Engineer: A lone tryptophan stands out in a mostly helical site on our target, a HEPN domain-containing protein. The binder is a nanobody, numbered sequentially along its chain.

The target sequence is MANPDAEAMLRIARRDLKAAEVLQDTSIAEANWGFQIQQAVEKALKAWLLSLGDDPPFIHNLTSLFGRLADAGESVEGFLPLEAFTAFAVQFRYDAEPESMELDRQLWHQQAVALVDHVAEVVRSTP

The starting nanobody is QVQLVETGGGLVQPGGSLRLSCTASGFTLRFRSMNWVRQAPGKGLEWLSGIGPLGGITSYADSVKGRFTISRDNAKNTLYLQMNSLQPDDTAVYFCARLFILDDGKIVTRGAYWGQGTQVTVSS

The two are predicted to dock like this:
């Protein structure tokens, strides 16, 4: 049976992605949209760690989460560009005028979905 | 083909300065965190500095903080390390790398990309 804590975390990650989809309209501040993507990615990476038996600490830095997965032997290369979203949780969170990254919101939404879908398969395949 | 090429090493006297460059090809640096590490003769790898994908988040090992400055120019796909106040124990091969540093300082080399390195020698 799949790890129930990992499955629960993935359900939350998918809710975060649904919220981020609503925020794709470029009239909405990029920081708001980017934060929602960061939340989904963070939870997906934590679900991945949970499925490996790791109890990840409270971390918002996506590079650190990817690093823990790489250290555990997982293949993360295709998802690494998503580490850029760390800025929305760390650097831009309290900045009234954050620097715009001018990200293609549809493209990056699809990349975040790809991560969540990959982690869902990992969770299902892990006893 | 992914490549990282370091340049700018050389021989300097104690107290001197060097600027290292690292140019990436086969991938874009813009969406990747990058690091400088070094390996002194007979020693293991030492992490020196890291920089976030957009340049706004930087970190330094205590041994180089205040003396070294990491930066990036994403338009040129290039990473830099400005090294000031060099001392003989800074003598090493310097690498730019895509790798991870864990919260406890552990360097994770699985899936890492490395350059060939550039020699820095600090000697009277």
């Amino acid at each position: 049976m799949a790890n129930p804590d990992a499955e629960a975390m993935l359900r939350i990650a998918r809710r975060d992605l649904k919220a981020a989809e609503v925020l794709q309209d470029t009239s909405i501040a990029e920081a708001n949209w980017g934060f929602q993507i960061q939340q989904a990615v963070e939870k997906a990476l934590k679900a991945w760690l949970l499925s490996l038996g790791d109890d990840p600490p409270f971390i918002h830095n996506l590079t650190s989460l990817f690093g823990r997965l790489a250290d555990a032997g997982e293949s993360v290369e295709g998802f690494l560009p998503l580490e850029a979203f760390t800025a929305f949780a760390v650097q831009f969170r309290y900045d009234a005028e954050p620097e715009s990254m001018e990200l293609d919101r549809q493209l990056w939404h699809q990349q975040a979905v790809a991560l969540v879908d990959h982690v869902a398969e990992v969770v299902r395949s892990t006893p | 083909q992914v490549q990282l090429v370091e340049t700018g090493g050389g021989l300097v006297q104690p107290g001197g300065s060097l600027r290292l460059s690292c140019t990436a090809s086969g991938f874009t640096l813009r969406f990747r965190s990058m690091n400088w590490v070094r390996q002194a003769p007979g020693k293991g790898l030492e992490w020196l500095s890291g920089i976030g994908p957009l340049g706004g988040i930087t970190s330094y090992a205590d041994s180089v903080k205040g003396r070294f400055t990491i930066s990036r120019d994403n338009a040129k796909n290039t990473l830099y390390l400005q090294m000031n106040s060099l001392q003989p124990d800074d003598t090493a091969v310097y690498f730019c790398a895509r790798l991870f540093i864990l919260d406890d300082g552990k360097i994770v080399t699985r899936g890492a990309y490395w350059g060939q390195g550039t020699q820095v020698t600090v000697s009277s």

Analyst: Every structure and effect on binding here is computed rather than measured. Each round alters the template, meaning the best nanobody so far, and is compared with it.

Engineer: The first round combines Leu29Ile and Arg32Phe in CDR1, Ile57Leu in CDR2 and Lys106Arg in CDR3. Leu29 has no stable contact, Ile57 grazes target Gln91, and Arg32 and Lys106 form salt bridges with target Glu77 and Asp71, respectively. Is this expected to enhance or reduce affinity?

Analyst: It is expected to enhance it greatly, and becomes the template. Phe32 rests against target Leu80, Pro81 and Glu83, and Leu57 against target Val90 and Gln91. Arg106 keeps the bridge, while Ile29 stays unengaged. Added nonpolar contact probably helps, though no single substitution can be credited.

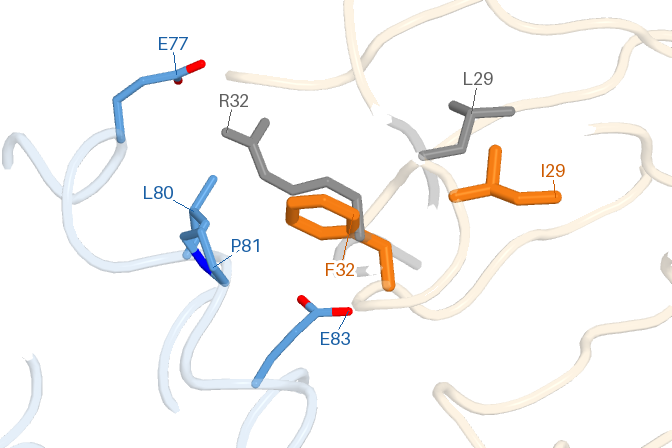
Arg32Phe and Leu29Ile, with old side chains gray, new ones orange, and target Glu77, Leu80, Pro81 and Glu83 blue. The close-ups each come from a single predicted structure, whose polar contacts are dashed; a bond that most other predictions lack is treated as absent in the text.

Engineer: Next come Gly55Ile, Leu57Thr, Leu99Thr and Val108Ser. Gly55's backbone hydrogen-bonds to target Gln91, which Leu57 also touches. In CDR3, Leu99 has no lasting contact and Val108 meets target Asp71. Would this variant lose grip?

Analyst: Yes, its predicted grip loosens sharply, so the template stands. No reliable binding arrangement emerges, leaving the cause unresolved.

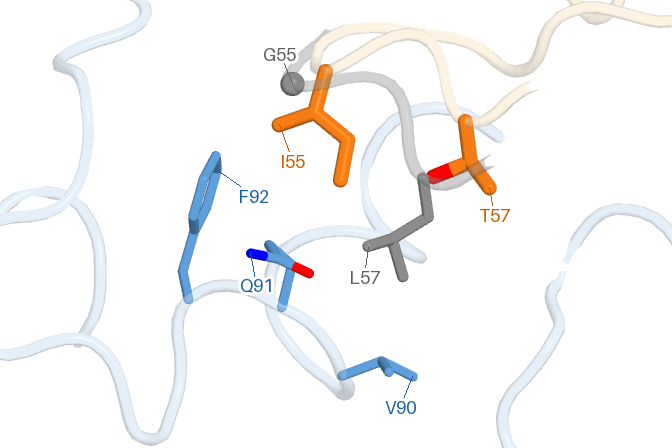
Gly55Ile and Leu57Thr, with target Val90, Gln91 and Phe92.

Engineer: How does Val108Asn alone, at that contact with target Asp71, alter recognition?

Analyst: Predicted recognition becomes far worse, and the binder cannot be placed with confidence. The position may need a compact nonpolar side chain, which would also fit the preceding serine variant.

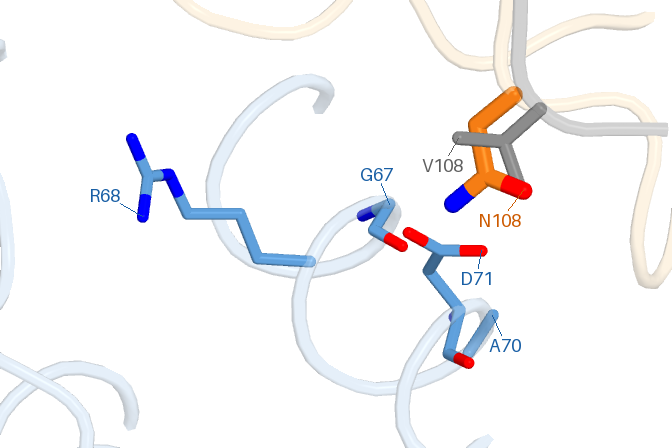
Val108Asn overlaid on the template's pose, with target Gly67, Arg68, Ala70 and Asp71.

Engineer: Consider Phe31Tyr, Gly55Ile, Leu57Ile and Leu102Tyr. Phe31 in CDR1 touches target Pro81, Ala84 and the tryptophan, Trp108. Gly55 and Leu57 meet target Gln91, and Leu102 in CDR3 covers target Gly67 and Arg68. Will the target be bound less tightly?

Analyst: Yes, far less tightly in the prediction. There is no dependable structure, and the four effects cannot be separated.

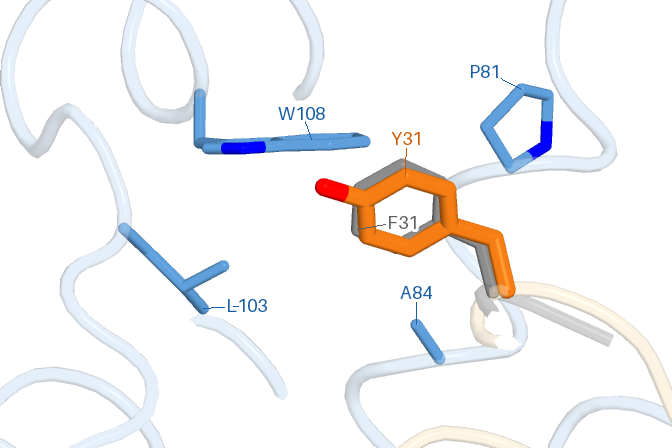
Phe31Tyr overlaid on the template's pose, with target Pro81, Ala84, Leu103 and Trp108.

Engineer: Is Phe31Tyr by itself, changing only the ring against target Trp108, expected to enhance or reduce affinity?

Analyst: It is expected to enhance it, and joins the template. Tyr31 keeps the ring's contacts and adds a backbone-to-backbone hydrogen bond with target Ala84. Binder Arg98 gains a salt bridge to target Glu77, although Leu57 leaves target Val90. The new bond does not involve the hydroxyl, so the benefit may come from how the loop settles.

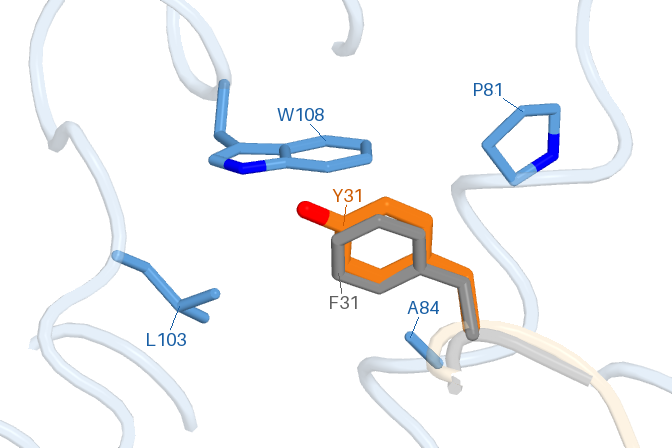
Phe31Tyr, with target Pro81, Ala84, Leu103 and Trp108.

Engineer: Arg106Asn replaces the arginine paired with target Asp71. Would the binder lose grip?

Analyst: Yes, its modelled grip loosens greatly. Asn106 finds no steady partner, Tyr31 loses its backbone bond, and Phe32 leaves target Glu83. Short, neutral asparagine cannot form the salt bridge, which apparently steadies the wider interface.

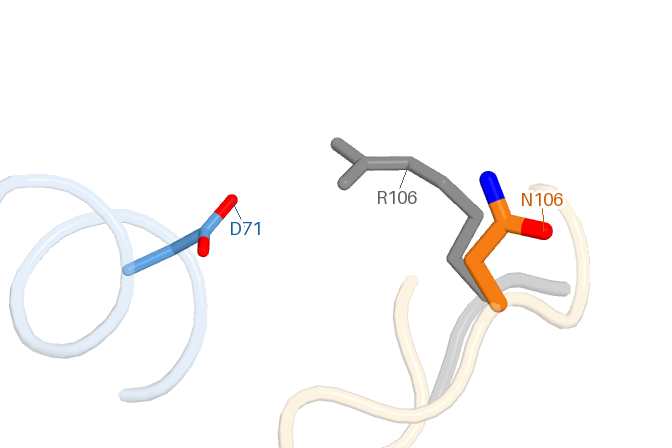
Arg106Asn, with target Asp71.

Engineer: Asp103 in CDR3 touches target Pro57 and Ile59, hydrogen-bonds to target Ser64 through backbone and side chain, and pairs with target Arg68. How does Asp103Ile alter recognition?

Analyst: Computed recognition worsens severely, with no trustworthy placement of the binder. Isoleucine offers neither a negative charge nor side-chain hydrogen bonding, which likely explains the loss.

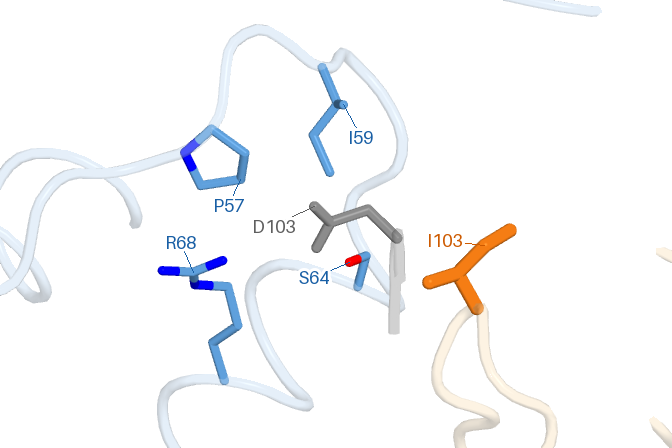
Asp103Ile overlaid on the template's pose, with target Pro57, Ile59, Ser64 and Arg68.

Engineer: In the current template, Gly55 only brushes target Gln91 and Met101. Will the target be bound less tightly after Gly55Asp?

Analyst: No, tighter binding is predicted, and the substitution is carried forward. Yet Asp55 holds no consistent contact, Tyr31 leaves target Pro81, and binder Tyr113 loses a hydrogen bond to target Glu77. The contacts do not explain this gain.

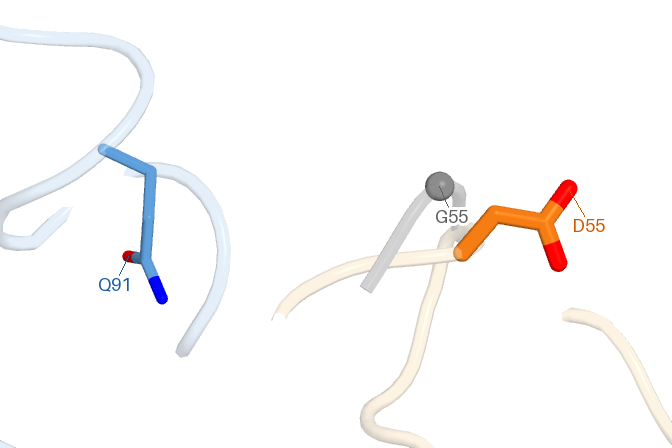
Gly55Asp, with target Gln91.

Engineer: Leu102 now lies against target Ser64, Gly67 and Arg68. Should Leu102Tyr alone enhance or reduce affinity?

Analyst: A large reduction is expected. Tyr102 still touches target Arg68 and hydrogen-bonds to target Asp71, but the salt bridges from binder Asp103 and Arg106 both disappear. The larger ring seems to buy one hydrogen bond by disrupting its neighbours' charge pairs.

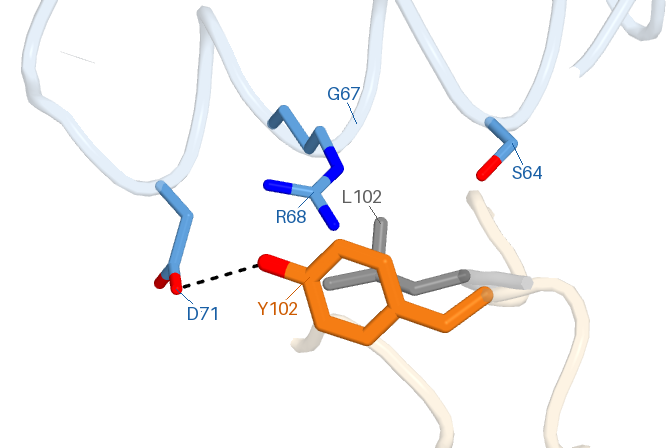
Leu102Tyr, with target Ser64, Gly67, Arg68 and Asp71.

Engineer: Leu102Ser puts a small polar residue over that same stretch of helix. Would it lose grip?

Analyst: Yes, its predicted grip is much looser. Ser102 makes no lasting contact, and binder Asp103 loses target Pro57, Ile59 and its backbone bond to Ser64. Leucine plausibly fills the space over target Gly67, where serine is too small and tyrosine too bulky.

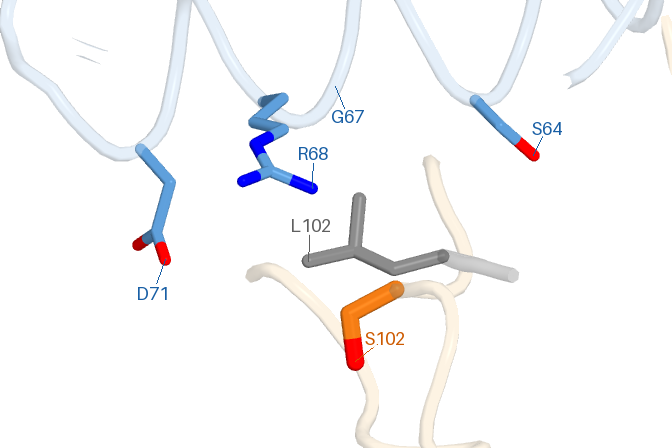
Leu102Ser, with target Ser64, Gly67, Arg68 and Asp71.

Engineer: Take Asp55Ile, Ile101Ala, Leu102Tyr and Val108Ser together. Asp55 is unengaged, Ile101 in CDR3 skims target Ser64, Leu102 covers the helix, and Val108 touches target Asp71. How does recognition change?

Analyst: It is predicted to worsen greatly, and the binder shifts. Ile55 reaches target Ala87, Gln91 and Met101, Ala101 grazes target Thr63, and Tyr102 meets target Gly67 and Asp71. Ser108 holds nothing, while Tyr31 and Phe32 shed contacts. The new packing apparently cannot offset the losses, though blame cannot be assigned individually.

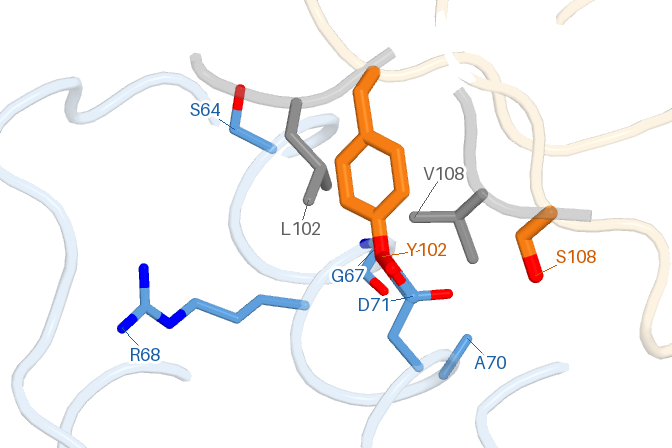
Leu102Tyr and Val108Ser, with target Ser64, Gly67, Arg68, Ala70 and Asp71.

Engineer: Tyr31 sits against target Ala84 and Trp108. Will binding be less tight after Tyr31Leu?

Analyst: Yes, it is computed to be less tight. Leu31 touches both residues but lacks the backbone bond to target Ala84. Phenylalanine lacks it too, suggesting that tyrosine positions the loop best of the three.

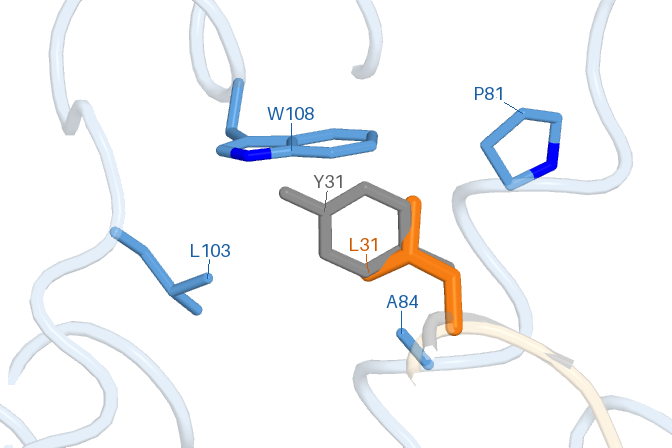
Tyr31Leu, with target Pro81, Ala84, Leu103 and Trp108.

Engineer: Another round combines Phe32Val, Leu54Trp, Phe100Thr and Asp103Trp. Phe32 and Asp103 hold the contacts already described. Leu54 in CDR2 meets target Ala84, Ala87, Phe88 and Met101, and Phe100 in CDR3 meets target Thr63, Phe66, Gly67, Ala70 and Leu80. Is affinity expected to rise or fall?

Analyst: It is expected to fall steeply, and no credible complex emerges. Shrinking two rings, enlarging a leucine and removing a charge could each contribute.

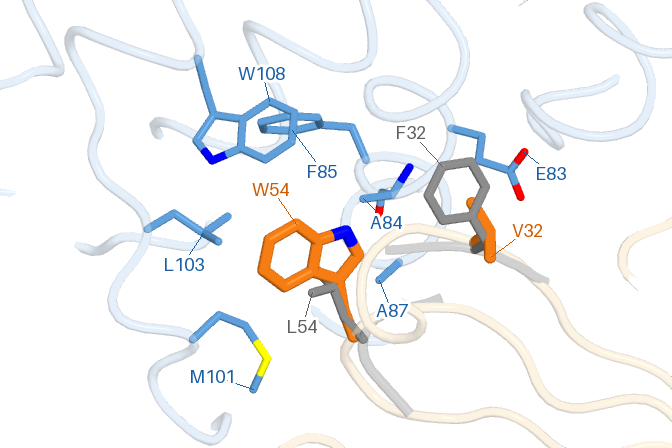
Leu54Trp and Phe32Val overlaid on the template's pose, with target Glu83, Ala84, Ala87, Met101 and Trp108.

Engineer: Phe32Tyr adds a hydroxyl to the ring touching target Leu80, Pro81 and Glu83. Would that cost grip?

Analyst: Yes, the modelled grip loosens drastically. Tyr32 keeps target Leu80 and Pro81 but loses Glu83, and contacts slip at binder Tyr31, Leu54 and Asp103. Accommodating the hydroxyl may disturb all three loops.

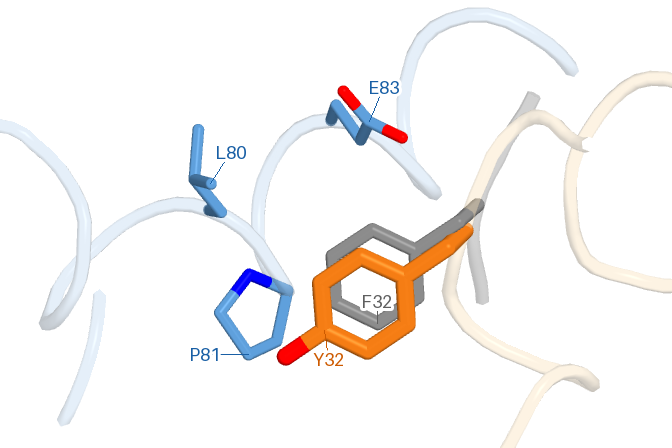
Phe32Tyr, with target Leu80, Pro81 and Glu83.

Engineer: Arg110 in CDR3 hydrogen-bonds to the backbone of target Asp71. What does Arg110Phe do to recognition?

Analyst: Predicted recognition is much poorer. Phe110 leans on target Ala70, while binder Asp103 loses target Pro57 and a hydrogen bond to target Ser64. The ring cannot donate arginine's hydrogen bond, and its packing seems a poor replacement.

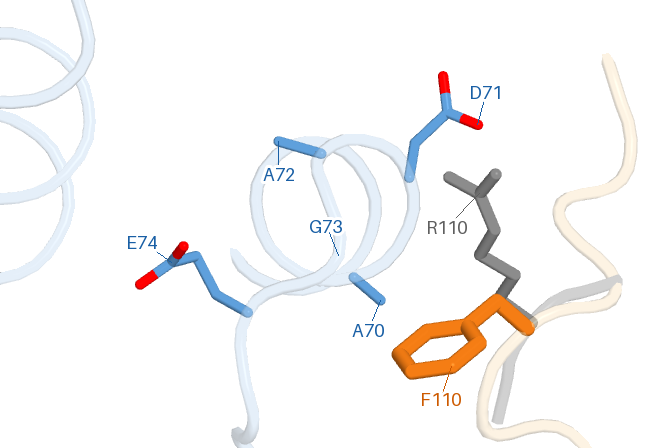
Arg110Phe, with target Ala70, Asp71, Ala72, Gly73 and Glu74.

Engineer: Phe32Asn removes the ring from target Leu80, Pro81 and Glu83. Will the target be held less tightly?

Analyst: Yes, less tightly by prediction, though the drop is smaller than with tyrosine. Asn32 only skims target Leu80 and Glu83. Binder Arg98 moves its salt bridge from target Glu77 to Glu83 and touches target Leu80, perhaps partly compensating for the missing ring.

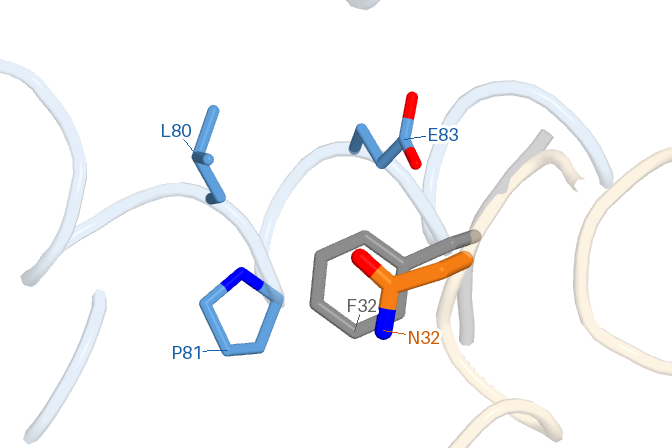
Phe32Asn, with target Leu80, Pro81 and Glu83.

Engineer: Phe100Trp enlarges the ring lying among target Thr63, Phe66, Gly67, Ala70 and Leu80. Is it expected to enhance or reduce affinity?

Analyst: It is expected to reduce it. Trp100 keeps those contacts and adds a hydrogen bond to target Glu83, but binder Asp103 leaves target Pro57. The extra bulk may nudge CDR3 out of place.

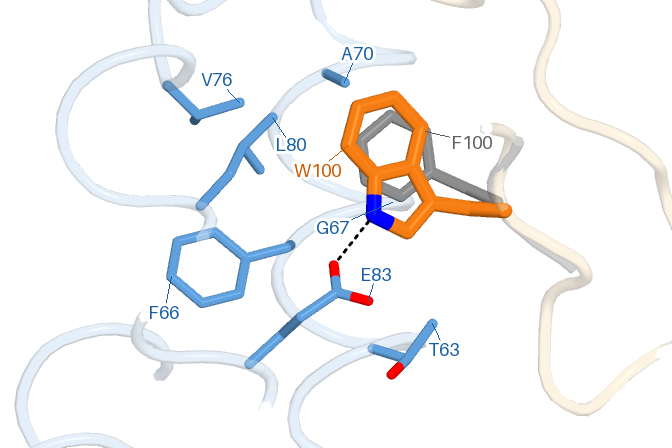
Phe100Trp, with target Thr63, Phe66, Gly67, Ala70, Leu80 and Glu83.

Engineer: Which design is best overall?

Analyst: The template from round eight, carrying Leu29Ile, Phe31Tyr, Arg32Phe, Gly55Asp, Ile57Leu and Lys106Arg. Its interface is confidently modelled, and its predicted binding is far better than the starting nanobody's.

Its sequence is QVQLVETGGGLVQPGGSLRLSCTASGFTIRYFSMNWVRQAPGKGLEWLSGIGPLDGLTSYADSVKGRFTISRDNAKNTLYLQMNSLQPDDTAVYFCARLFILDDGRIVTRGAYWGQGTQVTVSS

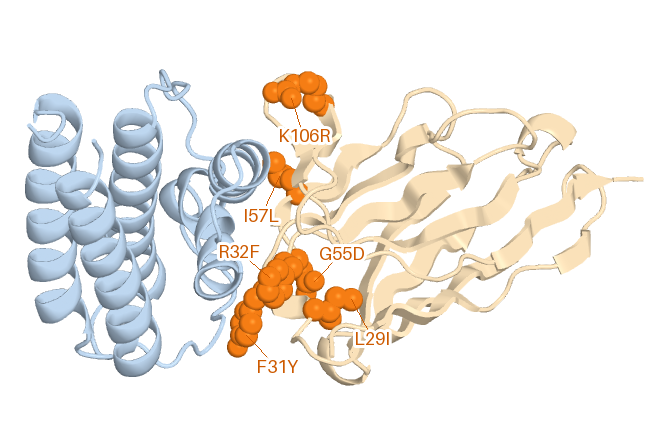
The final complex, with the target pale blue, the binder pale orange, and side chains that differ from the start as orange spheres.

Engineer: What does this target want from a binder?

Analyst: The predictions favor closely fitted side chains on its helices: Tyr31 against target Ala84 and Trp108, Phe32 against target Leu80 and Pro81, and Phe100 and Leu102 around target Gly67. They also favor complementary polar groups, with Asp103 engaging target Ser64 and Arg68, and Arg106 and Arg110 holding target Asp71 beside nonpolar Val108. In CDR2, Leu54 and Leu57 supply packing, though neither is varied alone, and aspartate is preferred to glycine at 55 for unclear reasons.

They argue against removing those CDR3 charges, putting polar residues at 32, 102 or 108, or enlarging 100 or 102, even when the larger side chain gains a hydrogen bond.